Designing a Nanobody Against a Ktedonobacter Ferredoxin

The surface that the binder covers on this Ktedonobacter ferredoxin consists of two helical stretches and a short loop. It mixes small alanines and exposed aromatic rings with polar side chains.

Target sequence (possibly a single domain of the protein): MHEPIIESHLQQYTQACNYCHAVCEQTLHYCLHKGGRLLQGDCVQALIDCSQICQLTQDLTLRQSPLQERARDLCAEACHRCTQTCQQFQEDAQMHACANMCQQCATACQ

Starting nanobody, numbered sequentially rather than by an antibody scheme: QVQLQESGGGLVQAGGSLRLSCAASGSDSTIYVAGWYRQAPGKQRELVAAITRVDFTSYANSVKGRFTISRDNAANTVYLQMNSLKPEDTAVYYCNVLLEDSLGRIHDYWGQGTQVTVSS

A model of the two together, with the target as the first chain:
């Protein structure tokens, strides 16, 4: 049961963006309720940007928009930044999961 | 009143397997994120595996491919399947469960710890 390589990659983009959006939204909520170091620096901004750009990229990809490639490039950049900020808190289960999802999404969008 | 019941630790030969369980009782709250941590004598406690409310999982590099975290939402229980165990996996393992209440507040709970000993 083999899908064409191109179609399989499109599914991977959509799945990665969908999961990354969900995890970033959950992580933002988590940071706002836990407080402390999680609210300092660029972490909250990176999460918001990554969440919004992943949702946008998913939508453009599903519609086959001529903007989808540029959106995926932007999404890879946002996910990379989000990975770096979440990695500052690797001992925290939610932040560790978020960094890993964002890294997977960045790779999928490249 | 939330209680965590950990089980499944013990002594095992290198190459063997163990399955840890952590059941949360006494609350209608749902698991927001759960993790297994471990602490070997003289070392800092480290995160081993995490699972989010959408079942996305992540692992420490030292256990990838050997350990699997999972959960049973109906039972509010988190599991850690540990395969291909090595002596360096010897540690006290702690379950960490964060529960979200109906007001969106997140509450942090830790298990008492269960010893895992892997002999050569």
């Amino acid at each position: 049961m083999h899908e064409p390589i191109i179609e399989s990659h499109l599914q991977q983009y959509t799945q990665a963006c969908n999961y990354c959006h969900a995890v970033c939204e959950q992580t933002l909520h988590y940071c706002l309720h836990k407080g402390g170091r999680l609210l300092q620096g660029d972490c909250v901004q990176a999460l918001i940007d990554c969440s919004q750009i992943c949702q946008l990229t998913q939508d453009l990809t599903l519609r086959q928009s001529p903007l989808q490639e540029r959106a995926r490039d932007l999404c890879a950049e946002a996910c990379h930044r989000c990975t770096q900020t979440c990695q500052q808190f690797q001992e925290d289960a939610q932040m560790h999961a978020c960094a890993n999802m964002c890294q997977q999404c960045a790779t999928a969008c490249q | 009143q939330v209680q965590l019941q950990e089980s499944g630790g013990g002594l095992v030969q290198a190459g063997g397997s163990l399955r840890l369980s952590c059941a949360a009782s006494g609350s209608d709250s749902t698991i927001y994120v759960a993790g297994w941590y471990r602490q070997a004598p003289g070392k800092q406690r480290e995160l081993v595996a995490a699972i989010t409310r959408v079942d996305f999982t992540s692992y420490a590099n030292s256990v990838k491919g050997r350990f699997t975290i999972s959960r049973d939402n109906a039972a509010n229980t988190v599991y850690l399947q540990m395969n291909s165990l090595k002596p360096e996996d010897t540690a006290v393992y702690y379950c960490n469960v964060l529960l979200e209440d109906s007001l969106g507040r997140i509450h942090d709970y830790w298990g008492q710890g269960t010893q895992v000993t892997v002999s050569s």

One stretch presents target V23, Q26, H29, Y30, H33 and K34. The other follows the loop around E91 and presents A93, Q94, H96, A97, N100 and M101. The nanobody's CDR1 and CDR2 reach both, CDR3 lies along the first, and framework residues meet the loop and the second. Every mutation is in the binder. All structures and binding effects are computed, and only experiments could confirm them.

Trial 1. L98->N changes a CDR3 leucine that rests against target Y30. The mutation is predicted to stabilize the complex and becomes part of the running best. Asparagine stays against Y30 and hydrogen bonds to both it and target K34. Binder I106 gains a backbone hydrogen bond with target H33, while some CDR2 contacts fade. A small polar group probably suits the tyrosine hydroxyl and lysine amine better than a hydrocarbon does.

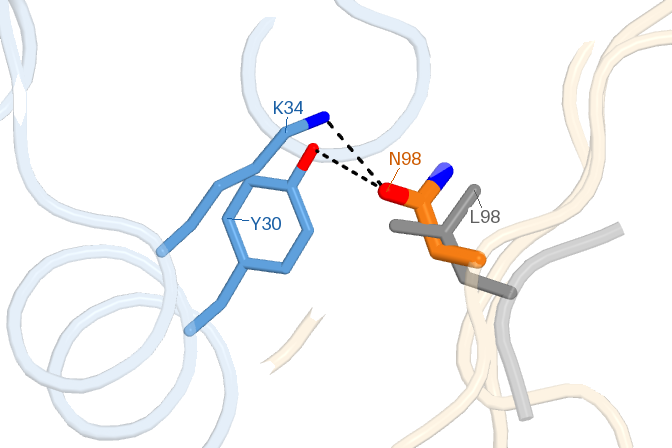
L98->N beside target Y30 and K34, with the old side chain gray, the new one orange and target residues blue. These views use one predicted model apiece and draw its polar contacts as dashes; a bond that most other predictions lack is treated as absent in the text.

Trial 2. R53->D + V54->T alters two CDR2 residues at target Q26, which the arginine grazes and the valine lies against. Carrying both, the nanobody is probably a far weaker binder than the running best. No reliable binding arrangement emerges. Reversing a charge or making a hydrophobic contact polar could each be responsible, and the pair is dropped.

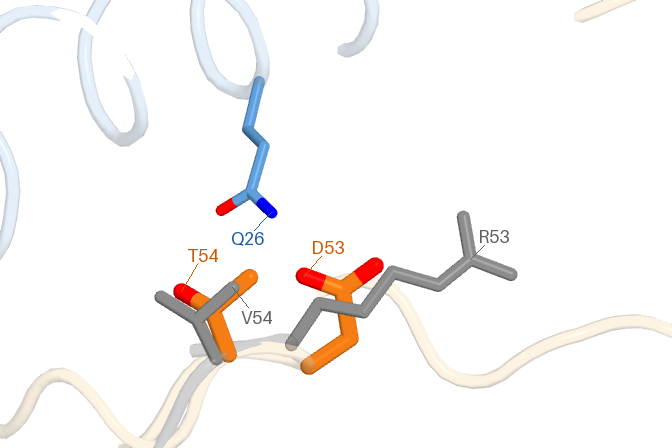
R53->D + V54->T near target Q26, with the variant overlaid on the earlier pose.

Trial 3. V33->A + R105->K shortens a CDR1 valine touching target Y30, A93 and Q94, and replaces a CDR3 arginine that skims target H33. Against the running best, predicted binding is a tie, so neither is kept. Alanine retains only Q94 and lysine brushes H33 and K34. New contacts from binder T52 to target Q94 and binder F56 to target V23 may offset the loss.

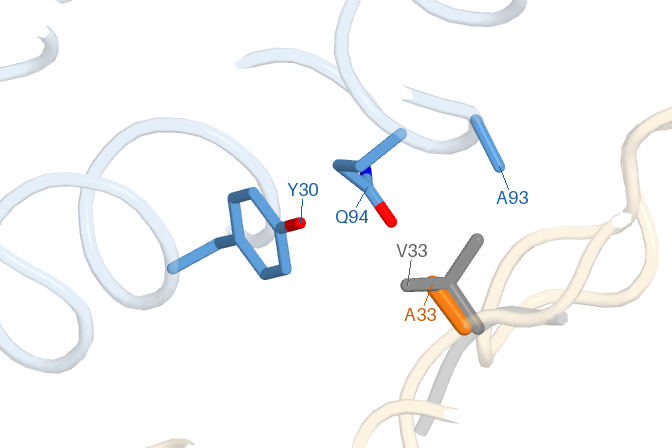
V33->A with target Y30, A93 and Q94.

Trial 4. Y32->R + F56->S removes two rings. In CDR1, Y32 hydrogen bonds to the target Q26 backbone and leans on H29 and Y30; in CDR2, F56 covers target A97, N100 and M101. If both mutations are made, binding is likely to be much poorer. The model cannot place this variant with confidence. Losing broad contact with both helices at once is a plausible cause, though the shares cannot be separated.

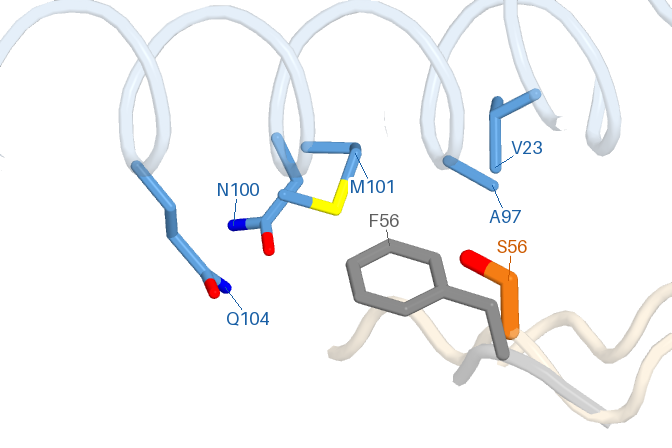
F56->S overlaid on the earlier pose, with target V23, A97, N100, M101 and Q104.

Trial 5. T57->S + R105->K changes two peripheral residues, in light contact with target N100 and H33 respectively. The pair is predicted to stabilize the complex and is carried forward. Serine still only grazes N100, and lysine skims H33 and K34, but binder F56 now reaches target V23 and Q104. The gain may therefore be indirect, through a settling of CDR2, and cannot be assigned to either mutation alone.

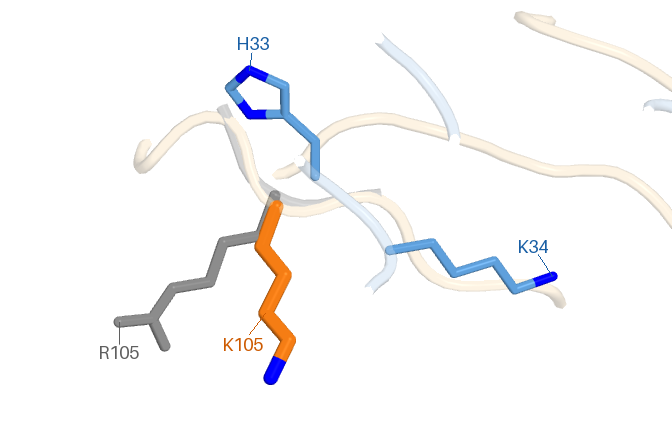
R105->K beside target H33 and K34.

Trial 6. V33->W enlarges the valine nestled among target Y30, A93 and Q94. With tryptophan here, the nanobody is expected to bind far more weakly than the running best. It adopts a different pose, with the ring against target N100 and hydrogen bonded to Q104. The original space between the helices probably cannot hold so large a group comfortably.

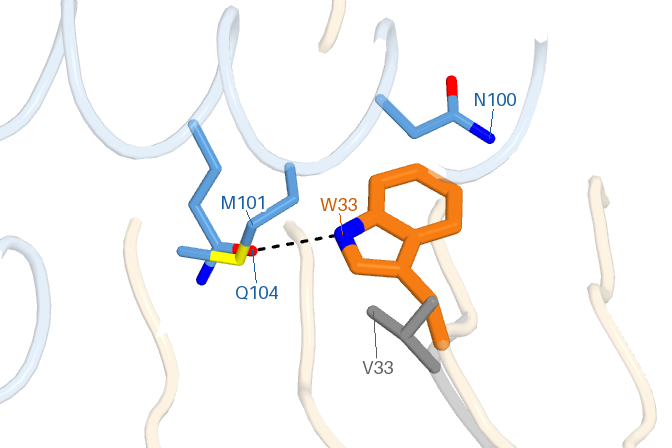
V33->W with target N100, M101 and Q104, the old binder overlaid on the new pose.

Trial 7. F56->L replaces the ring that now spans target V23, A97, N100, M101 and Q104. The computed comparison with the running best is a draw, and phenylalanine stays. Leucine keeps only V23 and M101, which suggests that covering these hydrophobic side chains is the most useful part of the job.

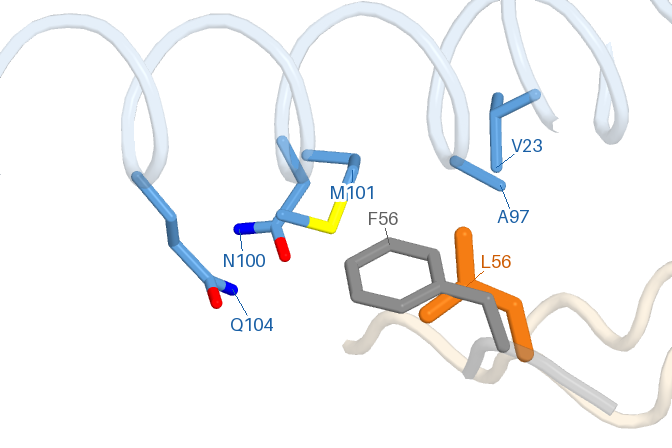
F56->L with target V23, A97, N100, M101 and Q104.

Trial 8. Y59->T + N98->I changes a CDR2 tyrosine at the fringe of target H96 and the asparagine bonded to target Y30 and K34. Binding is likely to be much poorer with this pair. Threonine still brushes H96, while isoleucine touches Y30 without either hydrogen bond. Binder S58 also loses its bond to the target A97 backbone, and binder V33 and V54 lose contacts. A hydrophobic residue again seems ill suited to position 98, although Y59->T may contribute.

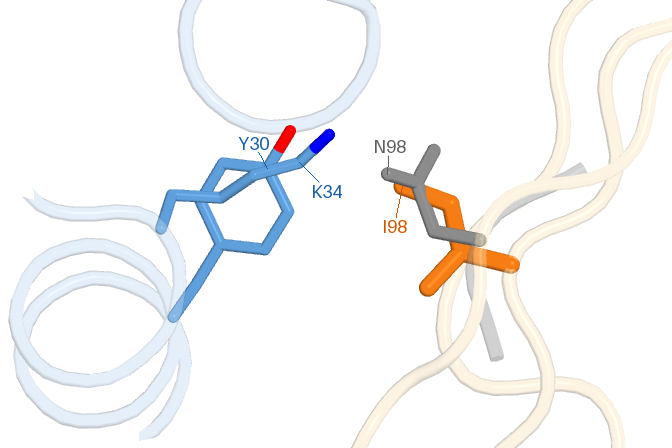
N98->I beside target Y30 and K34.

Trial 9. G104->T adds a side chain to a CDR3 glycine whose backbone hydrogen bonds to target H33. The modelled stability of the complex is about unchanged, so glycine remains. Threonine preserves the backbone bond and adds its own to H33. The addition may bring little because polar groups give up bonds to water in order to pair.

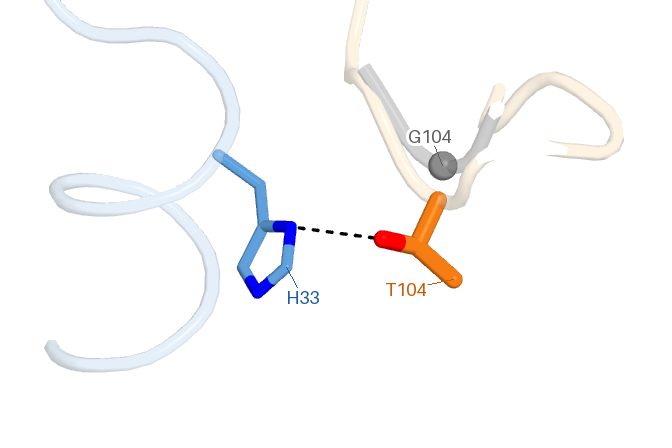
G104->T beside target H33.

Trial 10. S58->R + Y59->N alters adjacent CDR2 residues. The serine sits against target H96, A97 and N100, hydrogen bonding to H96 and the A97 backbone, while the tyrosine only skims H96. This variant is probably a far weaker binder than the running best. It finds no dependable pose. Arginine may be too long for the serine's close quarters, but the second mutation clouds that reading.

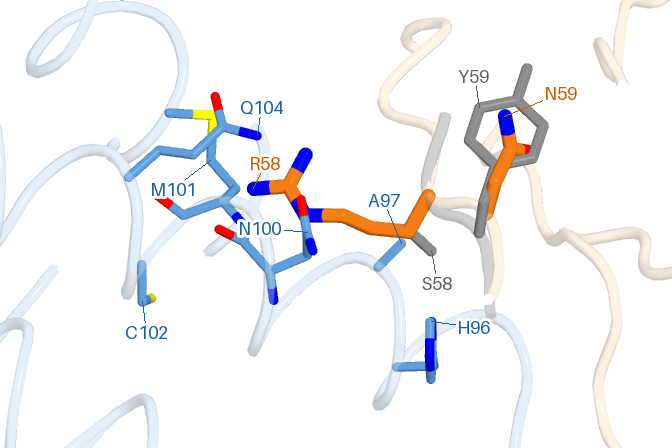
S58->R + Y59->N overlaid on the earlier pose, around target H96, A97 and N100.

Trial 11. S58->F changes only that serine, the hydrogen-bonding partner of target H96 and A97. In predicted binding, the advantage goes to the running best by a wide margin. Phenylalanine touches H96, A97 and N100 but forms neither bond, and binder F56 loses contact with N100. The site appears to need a small hydroxyl-bearing residue that can approach the helix backbone.

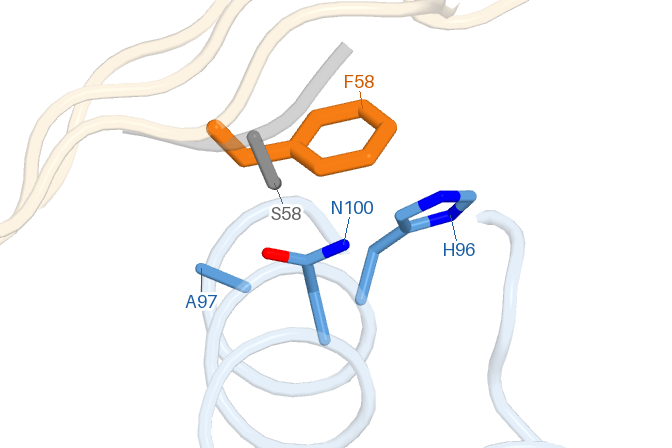
S58->F with target H96, A97 and N100.

Trial 12. Y32->F + N98->S changes the tyrosine bonded to the target Q26 backbone and the asparagine bonded to target Y30 and K34. If both are made, binding is likely to be comparable, and neither is adopted. Phenylalanine lies against target Q26, H29 and Y30, while serine hardly reaches Y30 or K34. The asparagine's bonds thus look dispensable, and being small and polar may matter more at position 98.

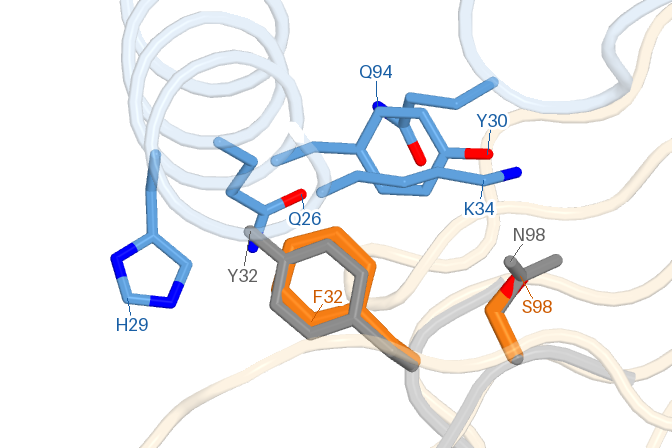
Y32->F + N98->S with target Q26, H29, Y30, K34 and Q94.

Trial 13. R53->S + F56->Y shortens the arginine grazing target Q26 and adds a hydroxyl to the ring covering target V23, M101 and their neighbours. The pair is predicted to leave the complex about as stable as before and is not kept. Serine hydrogen bonds to Q26. Tyrosine preserves most of the ring's contacts and bonds to target N100, Q104 and the M101 backbone. Again, extra hydrogen bonds may merely replace those to water.

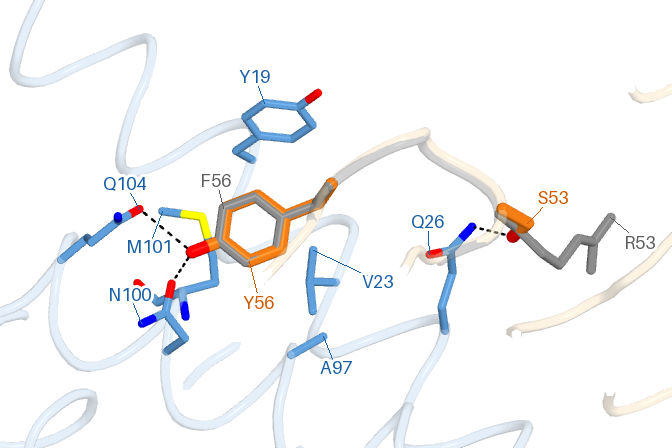
R53->S + F56->Y with target Y19, V23, Q26, A97, N100, M101 and Q104.

Trial 14. V33->L + S58->R enlarges the valine at target Y30, A93 and Q94 and the serine at target H96, A97 and N100. Carrying these, the nanobody is expected to bind much more weakly than the running best. No trustworthy pose results. Crowding fits the earlier trials at both positions, but this pair says little about leucine alone.

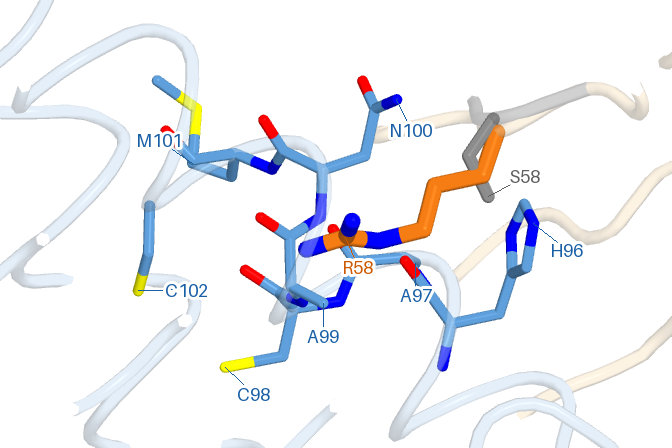
S58->R overlaid on the earlier pose, along the target helix from H96 to C102.

Trial 15. Y32->F, on its own, removes the hydroxyl from the residue that bonds to the target Q26 backbone and leans on H29 and Y30. Predicted binding is level with the running best, which keeps its tyrosine. Phenylalanine contacts all three target residues without the hydrogen bond, so the ring probably supplies most of this position's value.

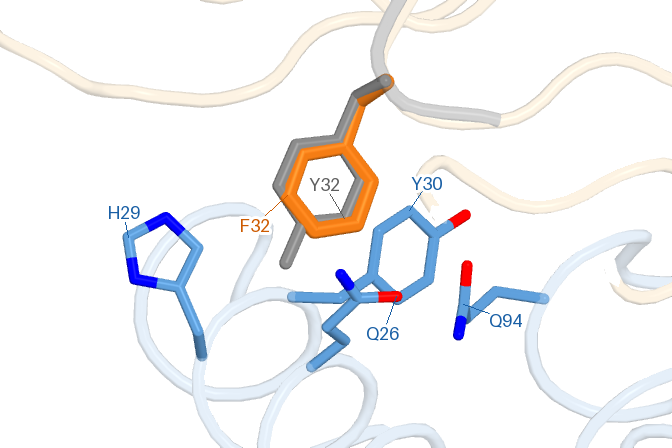
Y32->F with target Q26, H29, Y30 and Q94.

Trial 16. V33->W + I106->N changes the valine at target Y30, A93 and Q94 and a CDR3 isoleucine that lies against target Y30, H33 and K34, its backbone bonded to that of H33. With both, binding is likely to be far poorer. Tryptophan keeps the valine's partners this time, but asparagine trades all the isoleucine's contacts for a hydrogen bond to target H29. Binder Y32 and N98 also lose hold of Y30, suggesting that the cluster around it is disrupted. Since V33->W is heavily penalized alone, the cost of I106->N remains uncertain.

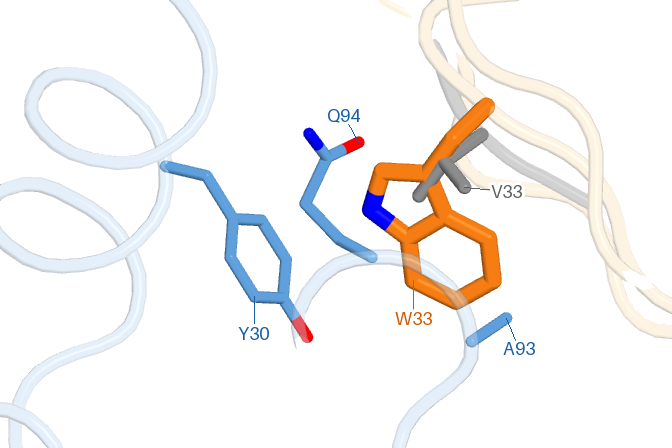
V33->W with target Y30, A93 and Q94.

Trial 17. R53->S + V54->L changes the arginine that skims target Q26 and the valine that rests on it. The pair is predicted to stabilize the complex and joins the running best. Serine hydrogen bonds to Q26 and leucine lies against it, while binder F56 gives up target A97, N100 and Q104. A short polar residue beside a longer hydrophobic one may fit the glutamine better. R53->S gave no net gain alongside F56->Y, which hints at a role for leucine, but neither is tested alone.

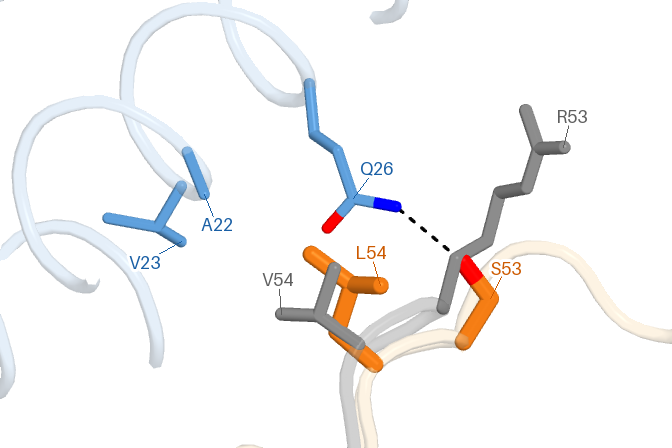
R53->S + V54->L with target A22, V23 and Q26.

The best design overall carries R53->S + V54->L + T57->S + L98->N + R105->K. It is predicted to bind far better than the starting nanobody, with a confidently modelled interface.

Final sequence: QVQLQESGGGLVQAGGSLRLSCAASGSDSTIYVAGWYRQAPGKQRELVAAITSLDFSSYANSVKGRFTISRDNAANTVYLQMNSLKPEDTAVYYCNVNLEDSLGKIHDYWGQGTQVTVSS

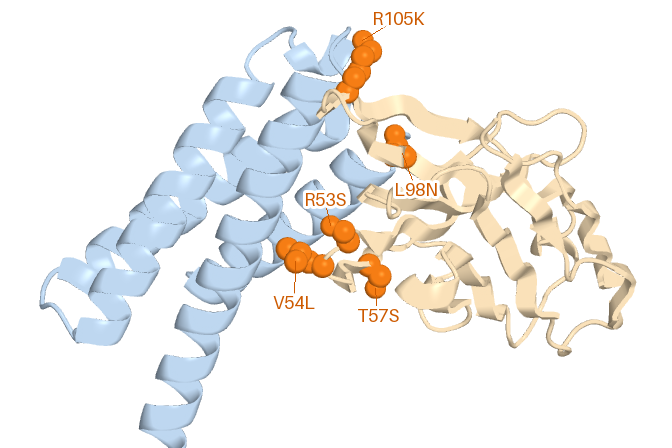
The final complex, with the target pale blue, the binder pale orange and side chains that differ from the start as orange spheres.

Along the first helical stretch, the predictions favor an aromatic ring at binder position 32 against target H29 and Y30, and a small polar residue at 98 near Y30 and K34. At target Q26, they favor serine 53 together with leucine 54. The best model also keeps binder I106 against target Y30, H33 and K34, and a salt bridge from binder D108 to K34, though neither is tested in isolation.

Toward the second stretch, they favor a small hydrophobic residue at binder 33 near target A93 and Q94, serine at 58 bonded to H96 and the A97 backbone, and a sizeable hydrophobic or aromatic group at 56 over V23 and M101. Binder Y37, L47 and A50 meet the region around target A93 but are never varied.

The predictions argue most clearly against bulk at 33 or 58. They also disfavor a hydrophobic residue at 98, the aspartate and threonine pair at 53 and 54, and losing the rings at 32 and 56 together. Extra hydrogen bonds do not reliably improve computed binding, so matching each side chain's size and polarity to its site is the better guide.